Designing a minibinder for TBC1 domain family member 7

A binder for this site on TBC1 domain family member 7, from Pythium, faces a mixed chemical problem. The surface is mostly helical, and its aliphatic and aromatic side chains, which tend to avoid water, lie alongside arginines that need water or a polar partner.

Target sequence: MALNRNFRTTYYKTLGVPVVQHIVDVEASYHALFAEPVINVPQLVKLAAEVGISPTYRATAWKVLCGVLPPHKCLWEFAAGERQRMYDDVAEAAHVLGVSPSRCGSPDGYADCLPAPDHHSPTARSLMELYRVYEREIQGQRAYRYFAGNESFLAGVIAVLQTVLTASPVDQFWCLTRIVT

Starting binder, 66 residues with two helices: MALSTEEKQELAEKFMEFLESFKKEHVEGIAGDDDDDDDDDDDDEALRIFKLLKSLYLDYKYIISQ

Predicted structure:
Amino acid sequence: MALNRNFRTTYYKTLGVPVVQHIVDVEASYHALFAEPVINVPQLVKLAAEVGISPTYRATAWKVLCGVLPPHKCLWEFAAGERQRMYDDVAEAAHVLGVSPSRCGSPDGYADCLPAPDHHSPTARSLMELYRVYEREIQGQRAYRYFAGNESFLAGVIAVLQTVLTASPVDQFWCLTRIVT
Amino acid sequence: MALSTEEKQELAEKFMEFLESFKKEHVEGIAGDDDDDDDDDDDDEALRIFKLLKSLYLDYKYIISQ
């Protein structure tokens, strides 16, 4: 008979029996969750926060968690295409403006003016530049952004995202925007 | 991969420090006392962001421990 809460916790205290580790089958849990035509986002949030993320589903799980992909799987191909197109538009805007969010004011607008040592990656610097273009030129006002003055933390989030989401700069960018805006 | 094991752990520590600060500044006072959710979007947004950051930290820690 299943208890409504912490059955194994009660079991430990009542009988003094050695711990029976109840191992969550992470892969099976994620497979079951992503087999549904509509993702149970509350369950996904719980799994990610309490158990961890399955490596097999990591990229897709993070996109759903961040709201980059909608819960309805039938919309995923369309949504991914729109995210790619919007990413390309942001990159083109950054190029046209020559702003490379460097503060050096170079006529060429190269990202080479950005400090790079703390985030260890040219790609991380590029995401920071793109985020700043997106924030300033496309989003406009951002009165509710928690991270707007904290470049050290933004660089840290970018570095972590690049470690967690190795597959795509597009995914890294949109997850970044969803986390920090 | 250019990051050393030490650098990865330093990043994890800085990230955890930010999580604690974010929780203190934007989340504490909400989590244990929301029997009257007035649909203040900022409060819900702060909690959503905190859960995302916590899960990101957990996944990062898992990956760098492999």

Every structure and binding outcome here is computed, and none is measured. Each step makes one or more replacements in the baseline, the best design so far.

Problem 1. Binder Ala46, in helix 2, rests against target Tyr146. What does A46H do?

Solution. It scores far below the baseline and is dropped. His46 keeps the contact and adds a hydrogen bond to Tyr146, so the contacts alone do not explain the result. The larger, polar ring may be hard to accommodate where a methyl group fits.

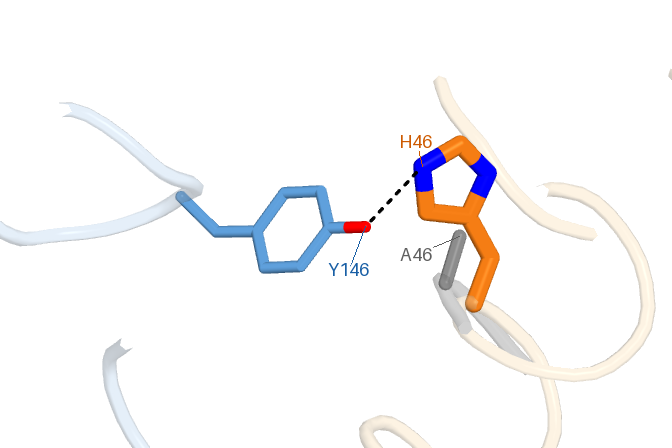
A46H beside target Tyr146, with the old side chain gray, the new one orange and the target blue. Only one of the repeated predictions is pictured each time, with dashes for its possible hydrogen bonds; the text goes by what most predictions agree on, which may be fewer bonds.

Problem 2. Leu56, in binder helix 2, sits among target Trp62, Val160, Leu161 and Val164. How does L56Q fare?

Solution. It is predicted to be strongly deleterious, so leucine stays. The variant cannot be placed reliably on the target. Glutamine probably pays to bury its amide among largely nonpolar neighbors.

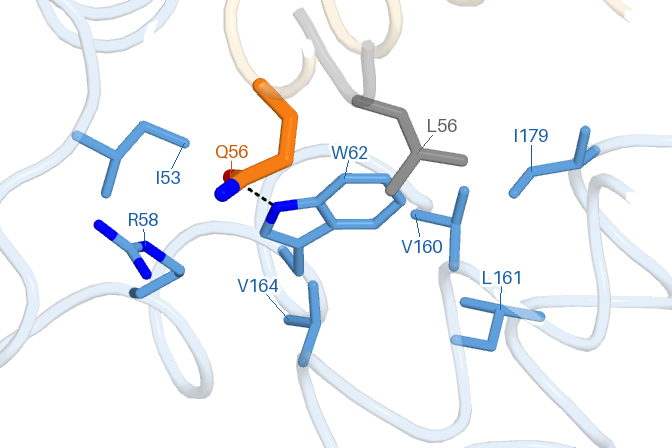
L56Q with target residues including Trp62, Val160, Leu161 and Val164.

Problem 3. In binder helix 1, Leu11 contacts target Gly156, Ala159 and Val160, and Phe15 contacts Val157 and Val160. Glu45, in helix 2, grazes target Tyr146. What follows from L11V, F15S and E45K together?

Solution. The set is predicted to be neutral and is not kept. Val11 and Ser15 only brush the target, and Lys45 still grazes Tyr146. Binder Ser55 loses target Ala48, but binder Tyr57 reaches target Val160, and binder Arg48 trades its proximity to target Arg178 for a hydrogen bond to the Thr181 backbone. Gains may offset losses.

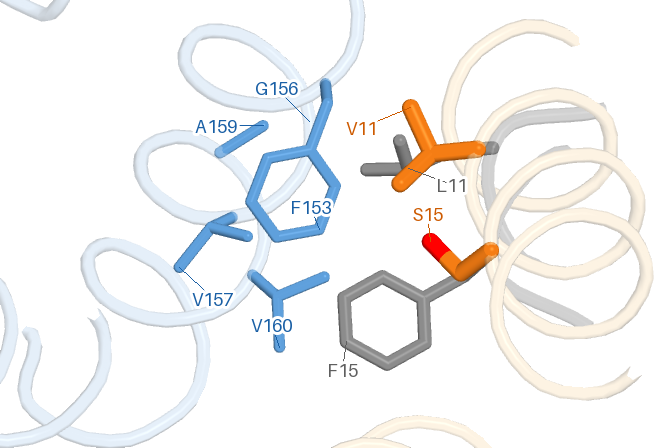
L11V and F15S with target Phe153, Gly156, Val157, Ala159 and Val160.

Problem 4. Binder Phe15 lies against target Val157 and Val160. What is the effect of F15H alone?

Solution. It underperforms badly in silico and is rejected. No dependable bound arrangement emerges. A polar ring may suit these valines poorly, but polarity cannot be the whole story, since the smaller serine is tolerated alongside other replacements in step 3.

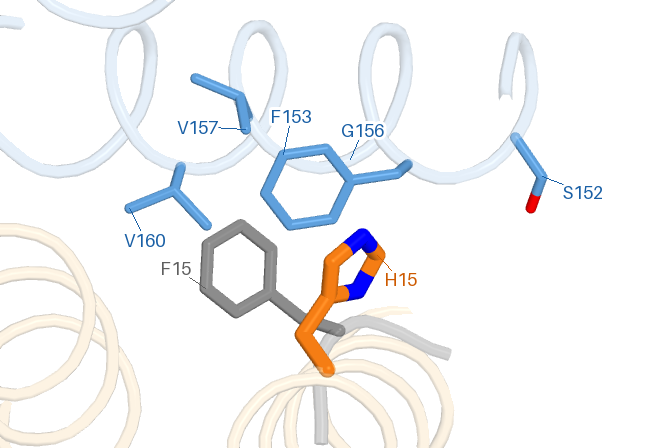
F15H with target Ser152, Phe153, Gly156, Val157 and Val160.

Problem 5. Asp42, in binder helix 2, makes only glancing contact with target Tyr146. How does D42L compare?

Solution. It scores level with the baseline, which stands. Leu42 finds no consistent partner on the target, so its hydrophobic surface presumably goes unused.

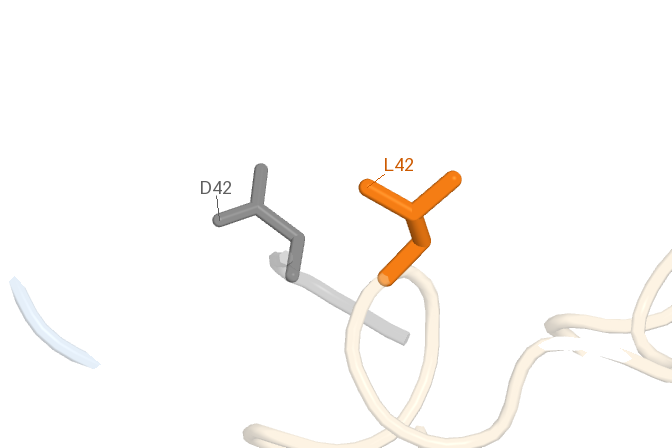
D42L, with the old binder laid onto the new pose and no target residue near enough to draw.

Problem 6. His26, in binder helix 1, leans on target Tyr146. What happens with H26D?

Solution. The replacement is predicted to destabilize the complex greatly and is discarded. The binder's position becomes uncertain. A short, charged aspartate is probably a poor substitute for a ring against tyrosine.

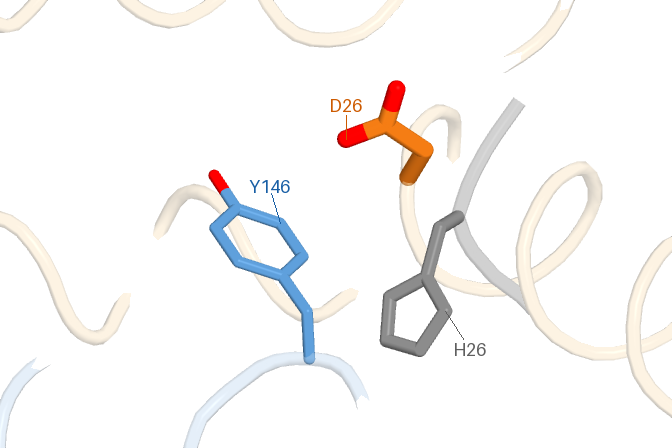
H26D beside target Tyr146.

Problem 7. Binder Leu3, in a loop, has no lasting target contact. In helix 2, Glu45 grazes target Tyr146, and Ser55 meets target Ala48 and Trp62. What do L3Y, E45R and S55L do together?

Solution. This design scores above the baseline and takes its place. Tyr3 reaches target Ala159, Arg45 lies against target Tyr144 and Thr181, and Leu55 adds target Ala49 and Leu65 to the serine's partners. Binder Arg48 gains a hydrogen bond to the target Thr181 backbone and binder Leu52 meets target Ile179, while binder Phe18 and Phe22 leave target Phe147. Fuller coverage of nonpolar surface is a plausible reason, but no single replacement can be credited.

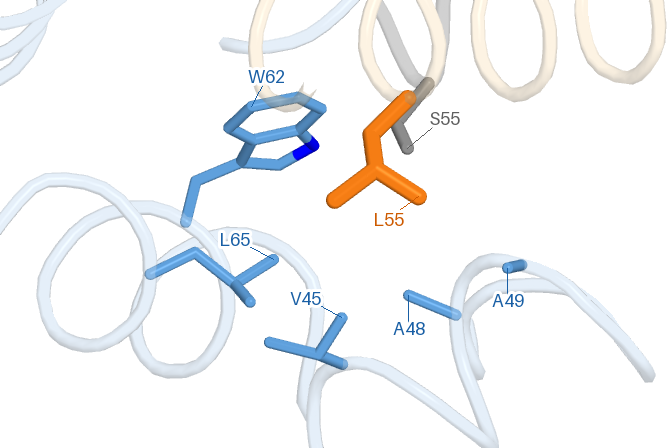
S55L with target Val45, Ala48, Ala49, Trp62 and Leu65.

Problem 8. Phe18, in binder helix 1, rests on target Phe153. How does F18D fare?

Solution. It outperforms the baseline in silico and is carried forward. Asp18 still contacts Phe153. Binder Phe22 now meets that ring too, and binder Leu53 gains target Val157, while binder Ile49 loses target Phe147. Aspartate is no obvious partner for phenylalanine, so the benefit may come from neighbors settling differently once the bulky side chain is gone.

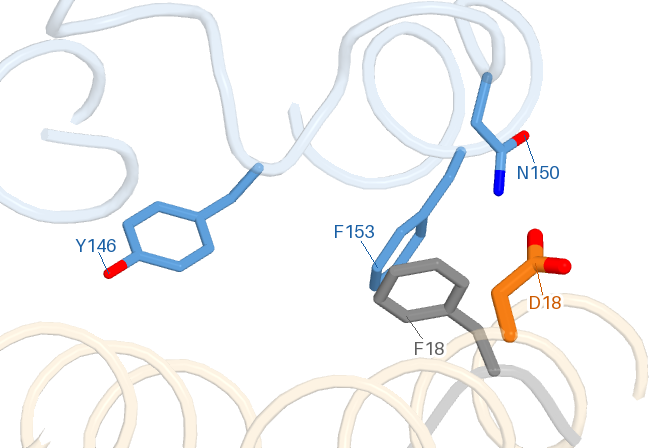
F18D with target Tyr146, Asn150 and Phe153.

Problem 9. In binder helix 1, Glu7 has no regular target partner, Leu11 contacts target Ala159 and Val160, and Lys14 brushes target Ser152. What comes of E7Q, L11I and K14R?

Solution. Together they are computed to be neutral, and the baseline holds. Arg14 forms a hydrogen bond to Ser152, Ile11 only skims the leucine's partners, and Gln7 remains unengaged. An exposed hydrogen bond competes with water and may add little.

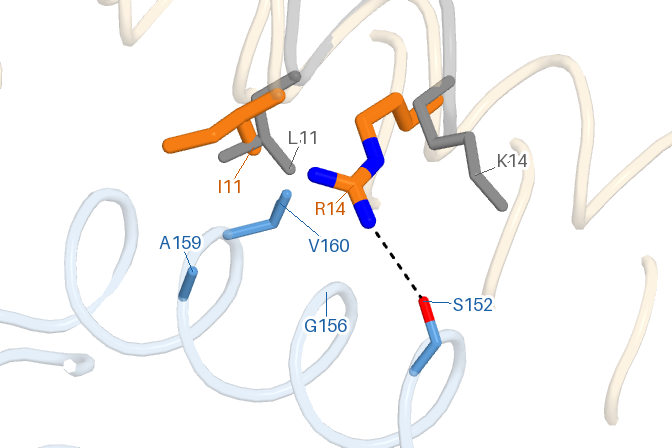
L11I and K14R with target Ser152, Gly156, Ala159 and Val160.

Problem 10. Binder Phe15 now covers target Phe153, Gly156, Val157 and Val160, and binder Arg45 contacts target Tyr146 and Thr181. Asp59, in helix 2, sits against target Ile53, Arg58 and Val164, with a salt bridge to Arg58 and a hydrogen bond to Trp62. What is the result of F15V, R45Q and D59N?

Solution. The combination is computed to be highly unfavorable and is dropped. Val15 keeps only Gly156 and Val160. Gln45 meets target Tyr144 and hydrogen bonds to the Thr181 backbone. Asn59 still touches Trp62, but exchanges the aspartate's polar interactions for hydrogen bonds to the backbone of target Ala48 and Ile53. Binder Leu52 also loses target Leu65. The missing salt bridge and reduced nonpolar coverage are both likely costs, though their shares cannot be separated.

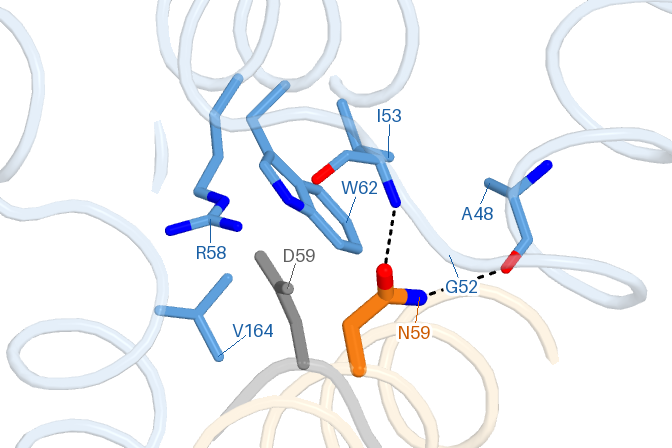
D59N with target Ala48, Gly52, Ile53, Arg58, Trp62 and Val164.

Problem 11. Ile49, in binder helix 2, presses against target Tyr146. What does I49D do?

Solution. It scores below the baseline, so isoleucine stays. Asp49 scarcely reaches target Tyr146 and Ile179. Binder Leu52 gains target Trp62, but binder Arg45 leaves Tyr146, and binder Asp42 loses the salt bridge to target Arg145 and backbone hydrogen bond to Tyr146 that it has in this baseline. A charge here seems to loosen the cluster around the tyrosine.

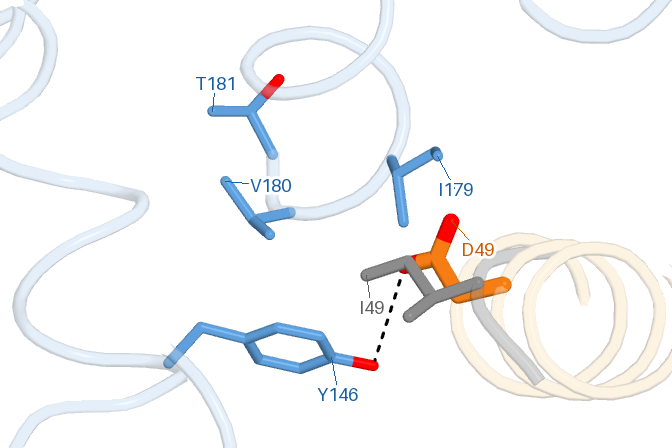
I49D with target Tyr146, Ile179, Val180 and Thr181.

Problem 12. Binder Lys14 lightly touches target Ser152. How does K14R fare alone?

Solution. It is predicted to be neutral and is not adopted. Arg14 holds no steady contact this time, which suggests that its hydrogen bond in step 9 is marginal.

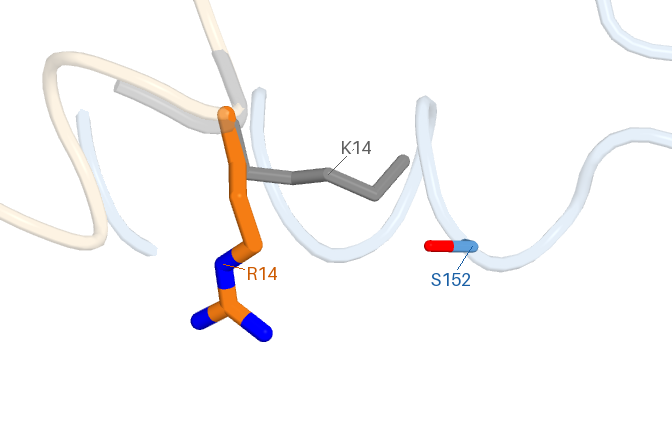
K14R beside target Ser152.

Problem 13. Tyr57, in binder helix 2, has no persistent contact with the target. What follows from Y57F?

Solution. The variant scores about the same, leaving the baseline in place. Phe57 is equally uninvolved, so the hydroxyl appears to matter little.

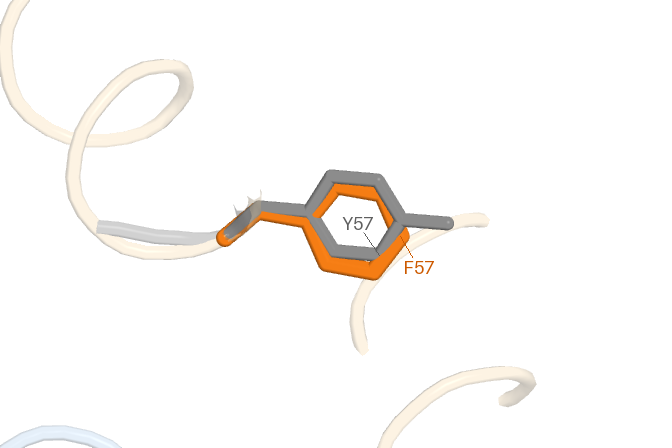
Y57F, with no target residue near enough to draw.

Problem 14. Binder Glu7 lacks a consistent target partner. What is the effect of E7Q alone?

Solution. Performance in silico is essentially unchanged, and glutamate stays. Gln7 finds no partner either, so the charge here probably counts for little. Binder Asp59 loses its contact with target Val164 at no evident cost.

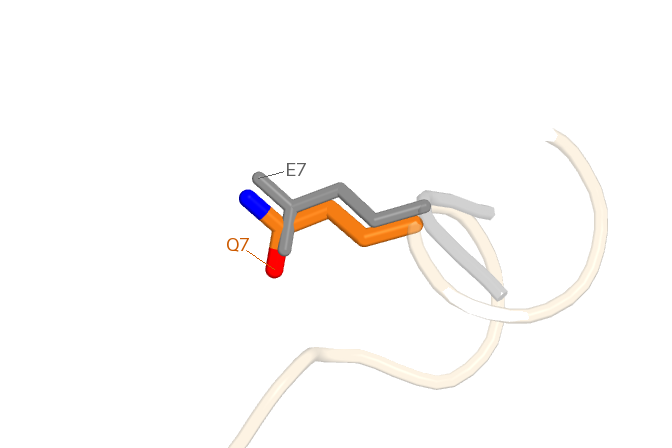
E7Q, with no target residue within drawing range.

Problem 15. Binder Leu11 contacts target Ala159 and Val160, binder Lys14 brushes target Ser152, and Tyr62, in binder helix 2, grazes target Arg58. What do L11I, K14R and Y62K do together?

Solution. They are predicted to be neutral and are not kept. Ile11 holds Ala159 alone, Arg14 hydrogen bonds to Ser152, and Lys62 skims target Val51, Gly52 and Ile53. Binder Asp59 again loses target Val164. These small shifts may cancel or simply carry little weight.

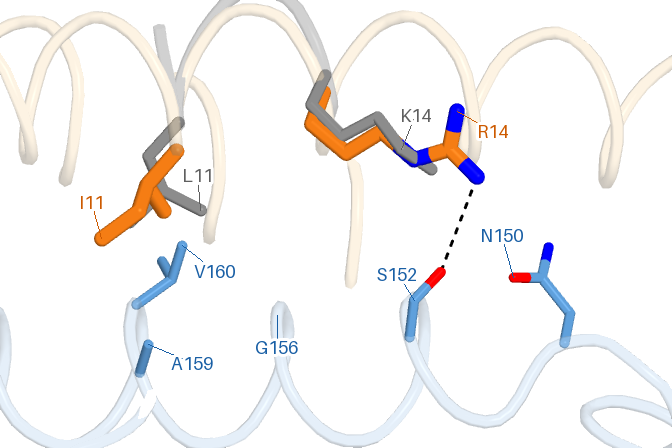
L11I and K14R with target Asn150, Ser152, Gly156, Ala159 and Val160.

The best design overall comes from step 8. It carries L3Y, F18D, E45R and S55L, scores above the start, and has a confidently predicted interface.

Final sequence: MAYSTEEKQELAEKFMEDLESFKKEHVEGIAGDDDDDDDDDDDDRALRIFKLLKLLYLDYKYIISQ

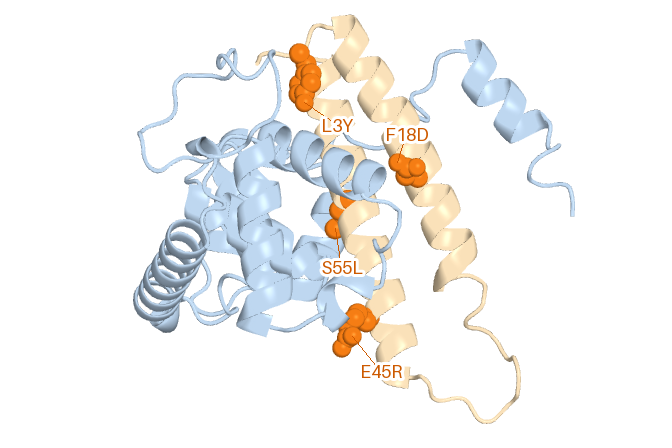
The whole final complex, with the target pale blue, the binder pale orange and the side chains that differ from the start as orange spheres.

The predictions favor a nonpolar center, with binder Leu56 among target Trp62, Val160, Leu161 and Val164. Beside it they favor Leu55, although its support comes jointly with Tyr3 and Arg45. Around target Tyr146, they prefer the binder's histidine ring at 26, a small side chain at 46 and a hydrophobic one at 49. At binder position 18, aspartate is preferred to phenylalanine. Binder Phe15 and the Asp59 salt bridge to target Arg58 look worth keeping, though the evidence is mixed for the former and rests on a combined step for the latter.

The binder replacements predicted to be deleterious on their own, and so best avoided, are histidine at 15 or 46, aspartate at 26 or 49, and glutamine at 56. Those tried at binder positions 7, 11, 14, 42, 57 and 62 make little computed difference.